Biochemist: The target is FAD assembly factor SdhE from Spongiibacteraceae: MYTENEIKRIYWGCRRGMLELDLVMVPFFEQRFRQLAERDQQRFVRLLECEDTQLFQWFLGKEQPEDADLAAIVEAINAFSKGTAP

The starting nanobody, numbered sequentially along its chain, is: QVQLQESGGGLVQAGGSLRLSCAASGRTFIIASMGWFRQAPGKEREFVAAVNWNGGRTYYADSVKGRFTISRDNAKNTVFLQMNSLKPEDTAVYYCAGFFLGSGVEVTSEADYWGKGTQVTVSS

Predicted structure:
């Protein structure tokens, strides 16, 4: 479980400065992050350490992560982006 | 709570080698990057090296590039600093550091988590 200060820092990490990434990551974080199981929260935080160009390719569906934990969270984000958010 | 414990410091002749280790315990899942800073007497603490959680990105201060190698064992939550071709100028207390997010020297002058330090002394 993350503290409120840690959650604030995670939010700042979602703001990549690349519009295409911000439009994917920020809504997912705001609407789903706190409701995720702890393991998926950890996966999301790990995803933030990846480079913007890699994240962009994964969110476009052009590539898939080789790491299973990253693949799981990318799939969840892409499903959220395609589906109706809460 | 995160605790960081250094080991491997000591006295070595110039030109020699030492290997520092740092083990993380507690809430280790929050540590995105780990690394090393050092502080010589009368000087400000300076960045030495860091490595991200997956070992894909490493960062080194210019003064140690080519001589020091950082690596990380995620299964053991441990980071290593292999220090070769040591010089008297490398004499310092070496601090293990942990970072919650990001790991650039330019991003922060302070880590989020600190060890107690281990002394490295390089004699001529």

Structural biologist: All the structures and binding outcomes here are computational estimates, not measurements.

Biochemist: The first step gives the binder glutamine in place of Ile31 and tyrosine in place of both Ala32 and Leu101. What happens?

Structural biologist: A large predicted loss. Originally, Ala32 rests against target Glu49, and Leu101 against target Arg9, Ile10 and Leu48. The variant has no reliable pose, so crowding by the tyrosines is only a guess.

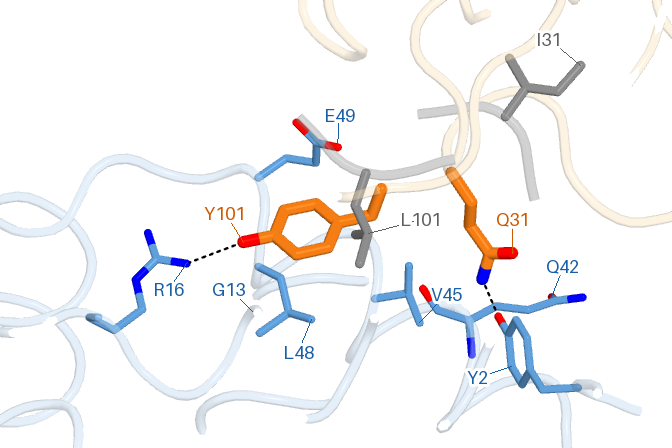
Tyr101 and Gln31 near target Val45, Leu48 and Glu49, with old side chains gray, new ones orange and target residues blue. Only one of the repeated predictions is pictured each time, with dashes for its possible hydrogen bonds; some don't hold up in repeat predictions, and the text doesn't count them.

Biochemist: What about tyrosine in place of Arg57, methionine in place of Phe100, valine in place of Leu101 and glutamine in place of Gly102?

Structural biologist: That is predicted to bind far worse. In the baseline, still the starting design, Arg57 and Gly102 hydrogen-bond with target Glu49, while Phe100 and Leu101 cover target Ile10. The replacements' contacts are uncertain.

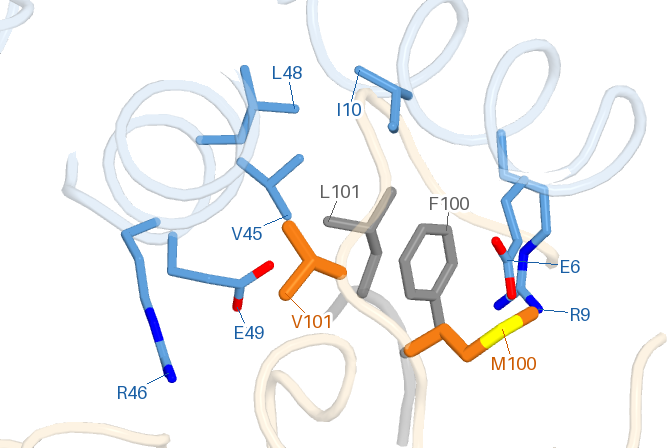
Val101 and Met100 overlaid on the baseline pose, near target Arg9 and Ile10.

Biochemist: And glutamine in place of Ile30, tyrosine in place of Trp53 and tryptophan in place of Asp112?

Structural biologist: Another large predicted loss, without a convincing pose. Baseline Ile30 touches target Tyr2, Trp53 lies against target Arg46, and Asp112 makes a salt bridge with target Arg9 that tryptophan cannot form.

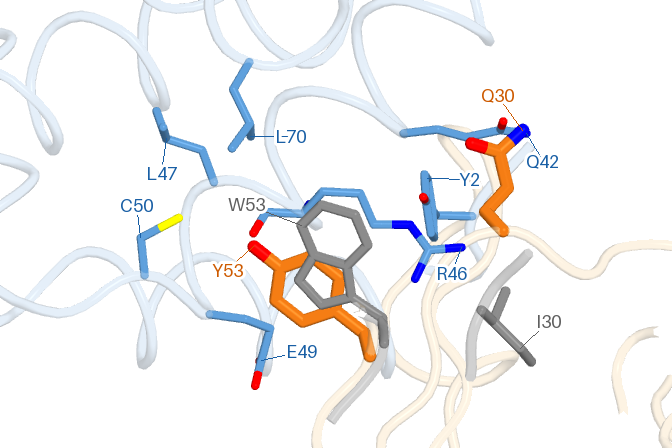
Tyr53 and Gln30 overlaid on the baseline pose, near target Tyr2 and Arg46.

Biochemist: Isoleucine in place of Arg27, aspartate in place of Ser33 and tyrosine in place of Phe100?

Structural biologist: Predicted binding is much worse, and the placement unclear. Arg27's salt bridge with target Glu6 becomes impossible, and Asp33 may repel target Glu49.

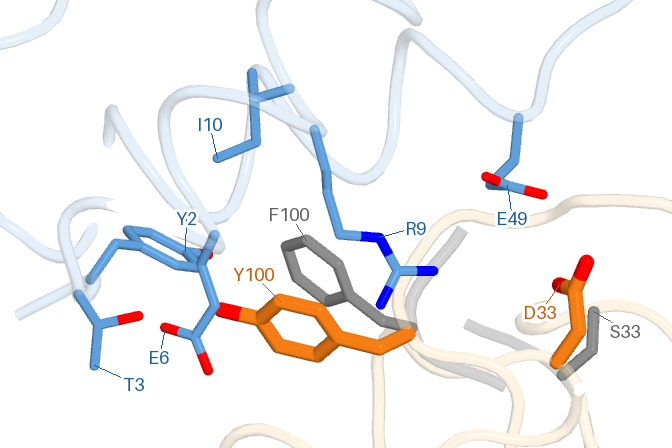
Tyr100 and Asp33 overlaid on the baseline pose, near target Glu6 and Glu49.

Biochemist: Leucine in place of both Ala32 and Gly55, arginine in place of Asn52 and serine in place of Gly104?

Structural biologist: A large predicted gain, so this becomes the baseline. In CDR1, the longer Leu32 reaches target Val45 as well as Glu49. In CDR2, Arg52 forms a salt bridge with that glutamate, where asparagine had no lasting contact. Binder Asn54 also gains a hydrogen bond to target Arg46's backbone. Leu55 and Ser104 make no stable contacts, suggesting the other two changes matter more, though neither is isolated.

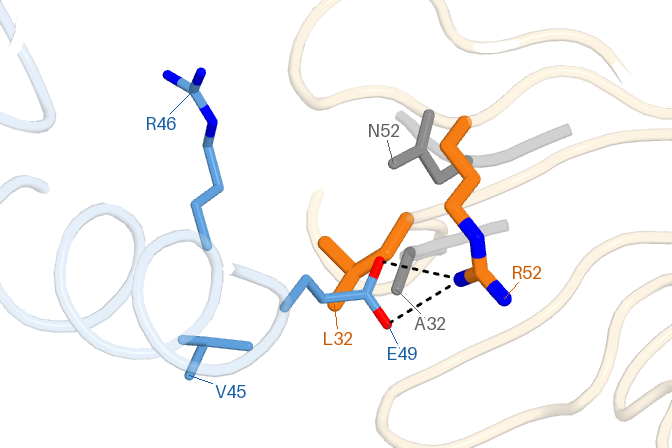
Leu32 and Arg52 near target Val45, Arg46 and Glu49.

Biochemist: Next, tryptophan in place of Asn54, methionine in place of Leu101 and serine in place of Asp112?

Structural biologist: It is predicted to bind worse. Trp54 leans on target Arg46 without asparagine's hydrogen bonds, and Ser112 gives up the salt bridge to target Arg9. Met101 keeps most of leucine's contacts, so the polar losses seem likelier causes.

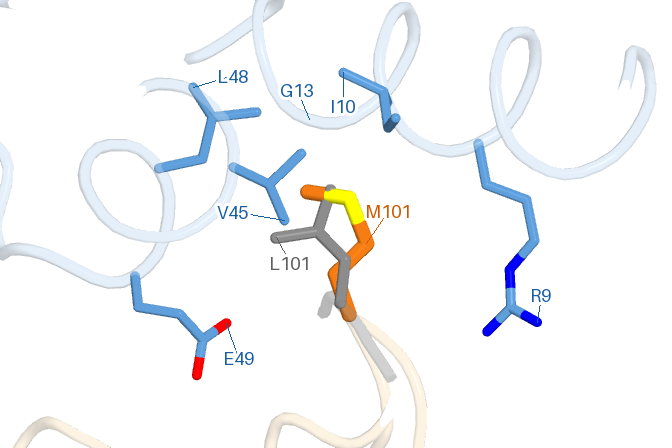
Met101 near target Arg9, Ile10 and Leu48.

Biochemist: How about alanine in place of both Leu32 and Asp112, asparagine in place of Arg52 and isoleucine in place of Asn54?

Structural biologist: The predicted loss is large. No dependable pose emerges, but the side chains that paired with target Glu49 and Arg9 and hydrogen-bonded to target Arg46 are gone.

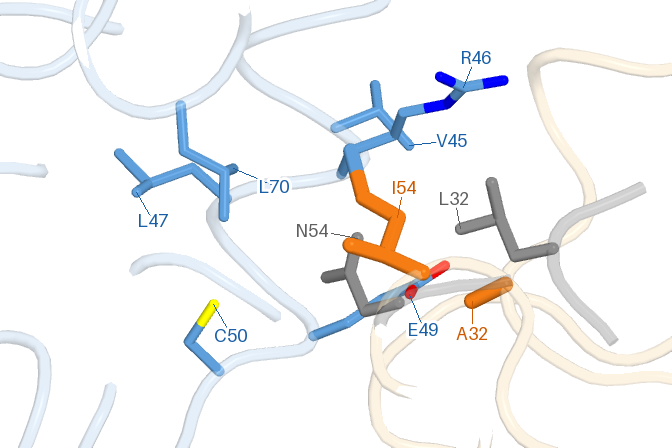
Ile54 and Ala32 near target Val45, Arg46 and Glu49.

Biochemist: Aspartate in place of Phe29, glutamate in place of Leu101 and arginine in place of Asp112?

Structural biologist: A large predicted loss, with the geometry unresolved. Charges replace hydrophobic groups lying against target Tyr2 and Ile10, which may be costly, and Arg112 could repel target Arg9.

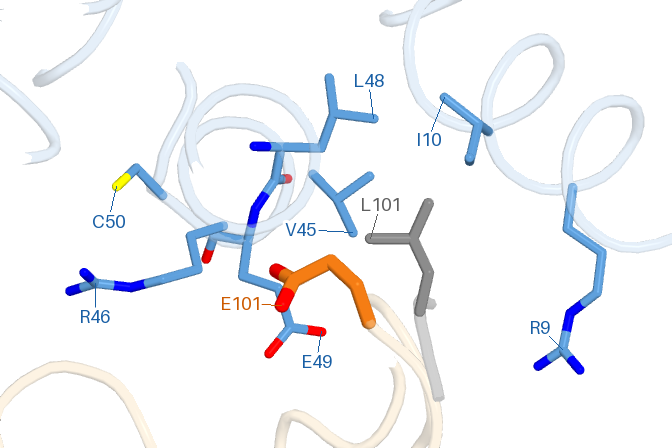
Glu101 overlaid on the baseline pose, near target Ile10, Leu48 and Glu49.

Biochemist: Phenylalanine in place of Arg27, isoleucine in place of Phe29 and tryptophan in place of both Arg57 and Phe100?

Structural biologist: This is predicted to bind far worse and cannot be placed reliably. Phe27 lacks the charge to pair with target Glu6, and tryptophan may not fit Phe100's site among target Tyr2, Glu6, Arg9 and Ile10.

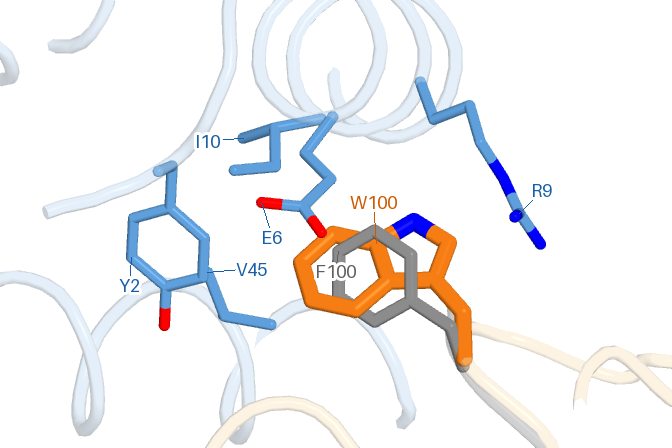
Trp100 overlaid on the baseline pose, near target Tyr2, Glu6 and Ile10.

Biochemist: Take tyrosine in place of Arg27, arginine in place of Ile30, lysine in place of Ser33 and glutamate in place of Ser103.

Structural biologist: That gives a predicted loss. Tyr27 drops arginine's bonds to target Met1 and Glu6, yet Arg30 and Lys33 gain salt bridges to target Glu6 and Glu49, respectively. The contacts alone don't explain the result.

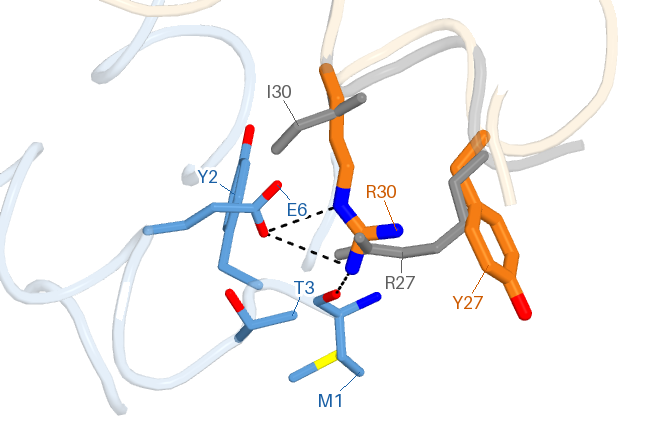
Arg30 and Tyr27 near target Met1, Tyr2 and Glu6.

Biochemist: Serine in place of Arg27, tryptophan in place of Arg52, tyrosine in place of Phe100 and histidine in place of Gly102?

Structural biologist: Much worse predicted binding. The new contacts are unknown, but removing the arginines paired with target Glu6 and Glu49 plausibly contributes.

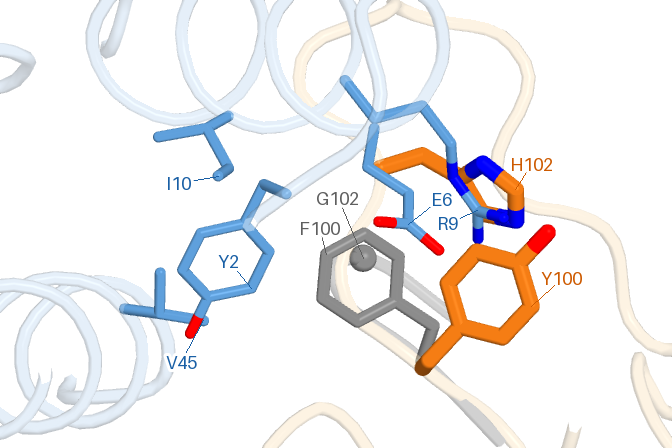
Tyr100 and His102 overlaid on the baseline pose, near target Glu6 and Arg9.

Biochemist: Alanine in place of Phe29, glycine in place of Ser33 and tyrosine in place of Phe100?

Structural biologist: A large predicted loss, with no trustworthy pose. Alanine probably cannot match Phe29's reach across target Met1, Tyr2 and Gln42, and Tyr100's added hydroxyl may fit poorly.

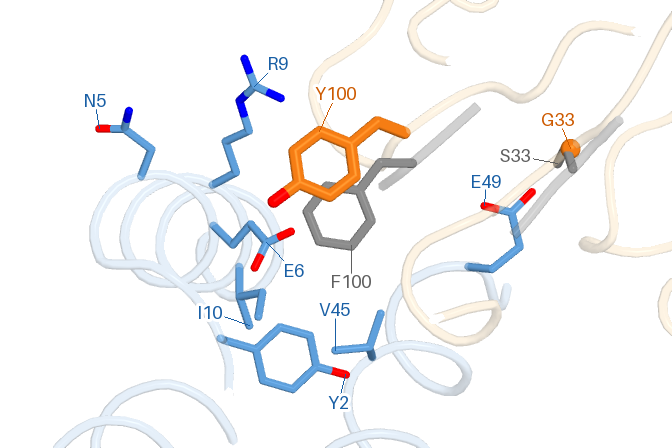
Tyr100 and Gly33 near target Glu6, Ile10 and Glu49.

Biochemist: What of phenylalanine in place of Ile30 and isoleucine in place of both Leu32 and Leu101?

Structural biologist: It is predicted to bind far worse. The baseline leucines meet target Val45 and Leu48, respectively. All the changes remain hydrophobic, so shape may matter, though there is no clear pose to confirm it.

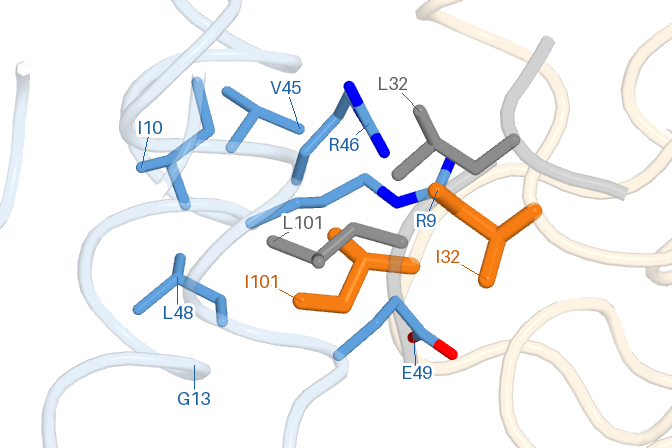
Ile101 and Ile32 near target Ile10, Val45 and Leu48.

Biochemist: Isoleucine in place of Leu32, Ser33 and Ser103, with leucine in place of Trp53?

Structural biologist: This step brings a predicted loss. Ile32, branching closer to the backbone, keeps target Glu49 but misses Val45. Leu53 loses tryptophan's contact with target Arg46, and binder Asn54 no longer bonds to that residue's backbone.

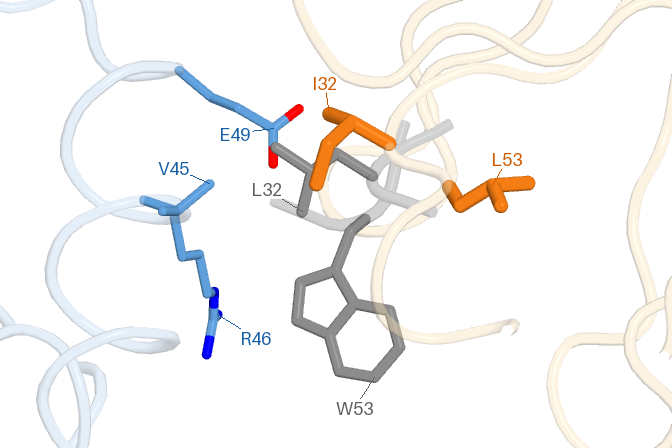
Ile32 and Leu53 near target Val45, Arg46 and Glu49.

Biochemist: Alanine in place of both Leu32 and Asp112, isoleucine in place of Asn54 and glycine in place of Leu55?

Structural biologist: A large predicted loss, with the placement uncertain. Keeping binder Arg52 apparently cannot make up for removing the side chains that engage target Val45, Arg46 and Arg9.

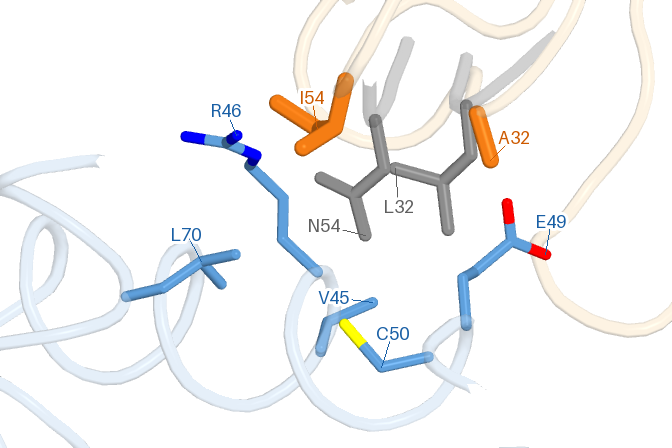
Ile54 and Ala32 overlaid on the baseline pose, near target Val45 and Arg46.

Biochemist: Tryptophan in place of Phe29, valine in place of Leu101, tyrosine in place of Gly102 and arginine in place of Tyr113?

Structural biologist: Predicted binding is far worse. Valine may fall short of Leu101's target partners, Ile10 and Leu48, and replacing glycine may distort CDR3, but without a settled pose this is conjecture.

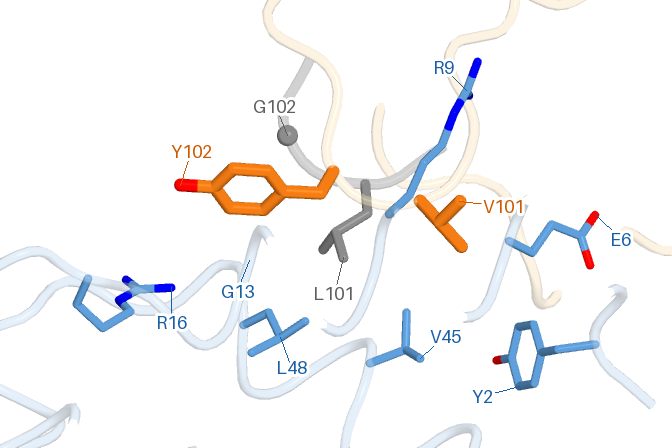
Val101 and Tyr102 near target Arg9, Val45 and Leu48.

Biochemist: Threonine in place of Ser33, arginine in place of Trp53 and serine in place of Asn54?

Structural biologist: That is predicted to bind better and becomes the baseline. Ser33 only grazed target Glu49, whereas Thr33 and Ser54 hydrogen-bond to it through both side chain and backbone, joined by Arg53's backbone. Ser54 also keeps the bond to target Arg46's backbone. This network seems to outweigh losing binder Arg52's salt bridge and bringing Arg53 near the similarly positive Arg46.

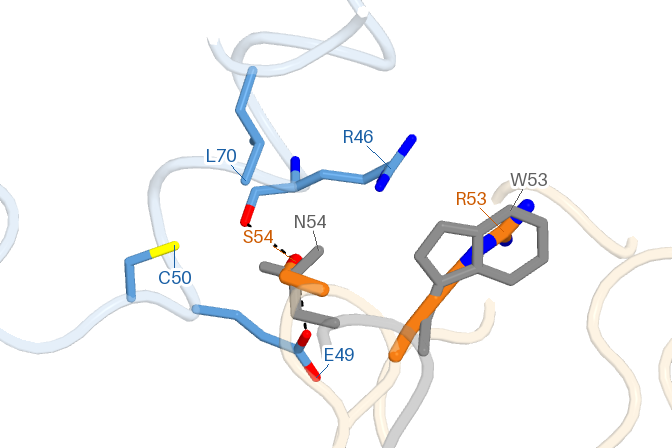
Ser54 and Arg53 near target Arg46, Glu49 and Cys50.

Biochemist: Valine in place of Thr33, phenylalanine in place of Arg52 and methionine in place of Arg53?

Structural biologist: A large predicted loss. Phe52 still rests against target Glu49, but Val33 lacks threonine's hydroxyl, Met53 disengages, and binder Ser54 loses its hydrogen bonds too. The network's collapse is the likely cause.

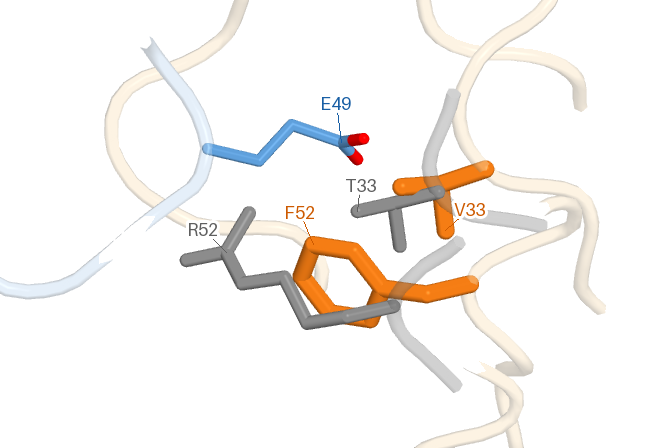
Val33 and Phe52 near target Glu49.

Biochemist: Tyrosine in place of Arg53 and aspartate in place of both Phe100 and Gly102?

Structural biologist: It is predicted to bind far worse, and no credible pose results. A small, charged aspartate is unlikely to replace Phe100's broad packing against target Tyr2, Glu6, Arg9 and Ile10.

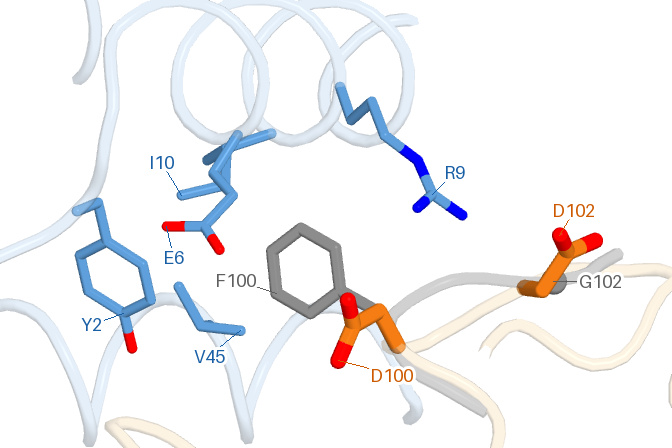
Asp100 and Asp102 overlaid on the baseline pose, near target Glu6, Arg9 and Ile10.

Biochemist: Which design comes out best overall?

Structural biologist: The one carrying Leu32, Thr33, Arg52, Arg53, Ser54, Leu55 and Ser104. It is predicted to bind far better than the start, with moderate confidence in its interface: QVQLQESGGGLVQAGGSLRLSCAASGRTFIILTMGWFRQAPGKEREFVAAVRRSLGRTYYADSVKGRFTISRDNAKNTVFLQMNSLKPEDTAVYYCAGFFLGSSVEVTSEADYWGKGTQVTVSS

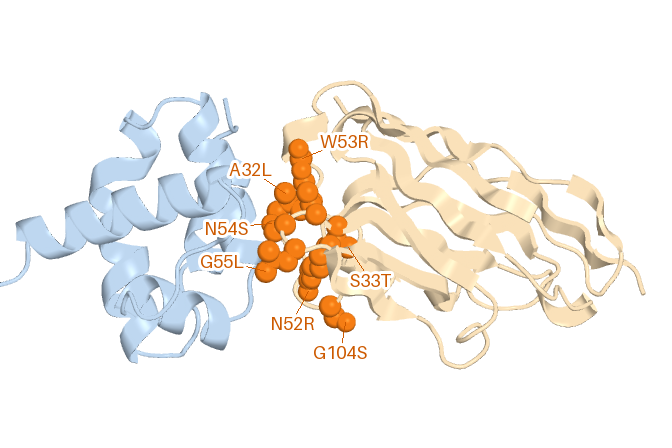
The final complex, with the target pale blue, the binder pale orange and side chains that differ from the start as orange spheres.

Biochemist: So what does this target want from a binder?

Structural biologist: The predictions favor surrounding target Glu49 with hydrogen-bond donors, including small hydroxyl side chains at binder positions 33 and 54. They favor well-fitted hydrophobic groups: binder Phe29 and Ile30 on target Tyr2, Leu32 on target Val45, and Phe100 and Leu101 over target Ile10. Binder Arg27, Arg57 and Asp112 supply opposite charges for target Glu6, Glu51 and Arg9, respectively.

They disfavor stripping those charge pairs, making the donors around Glu49 nonpolar, and reshaping or charging binder positions 29, 100 and 101. Because the changes always come in groups, each position's individual role remains an inference.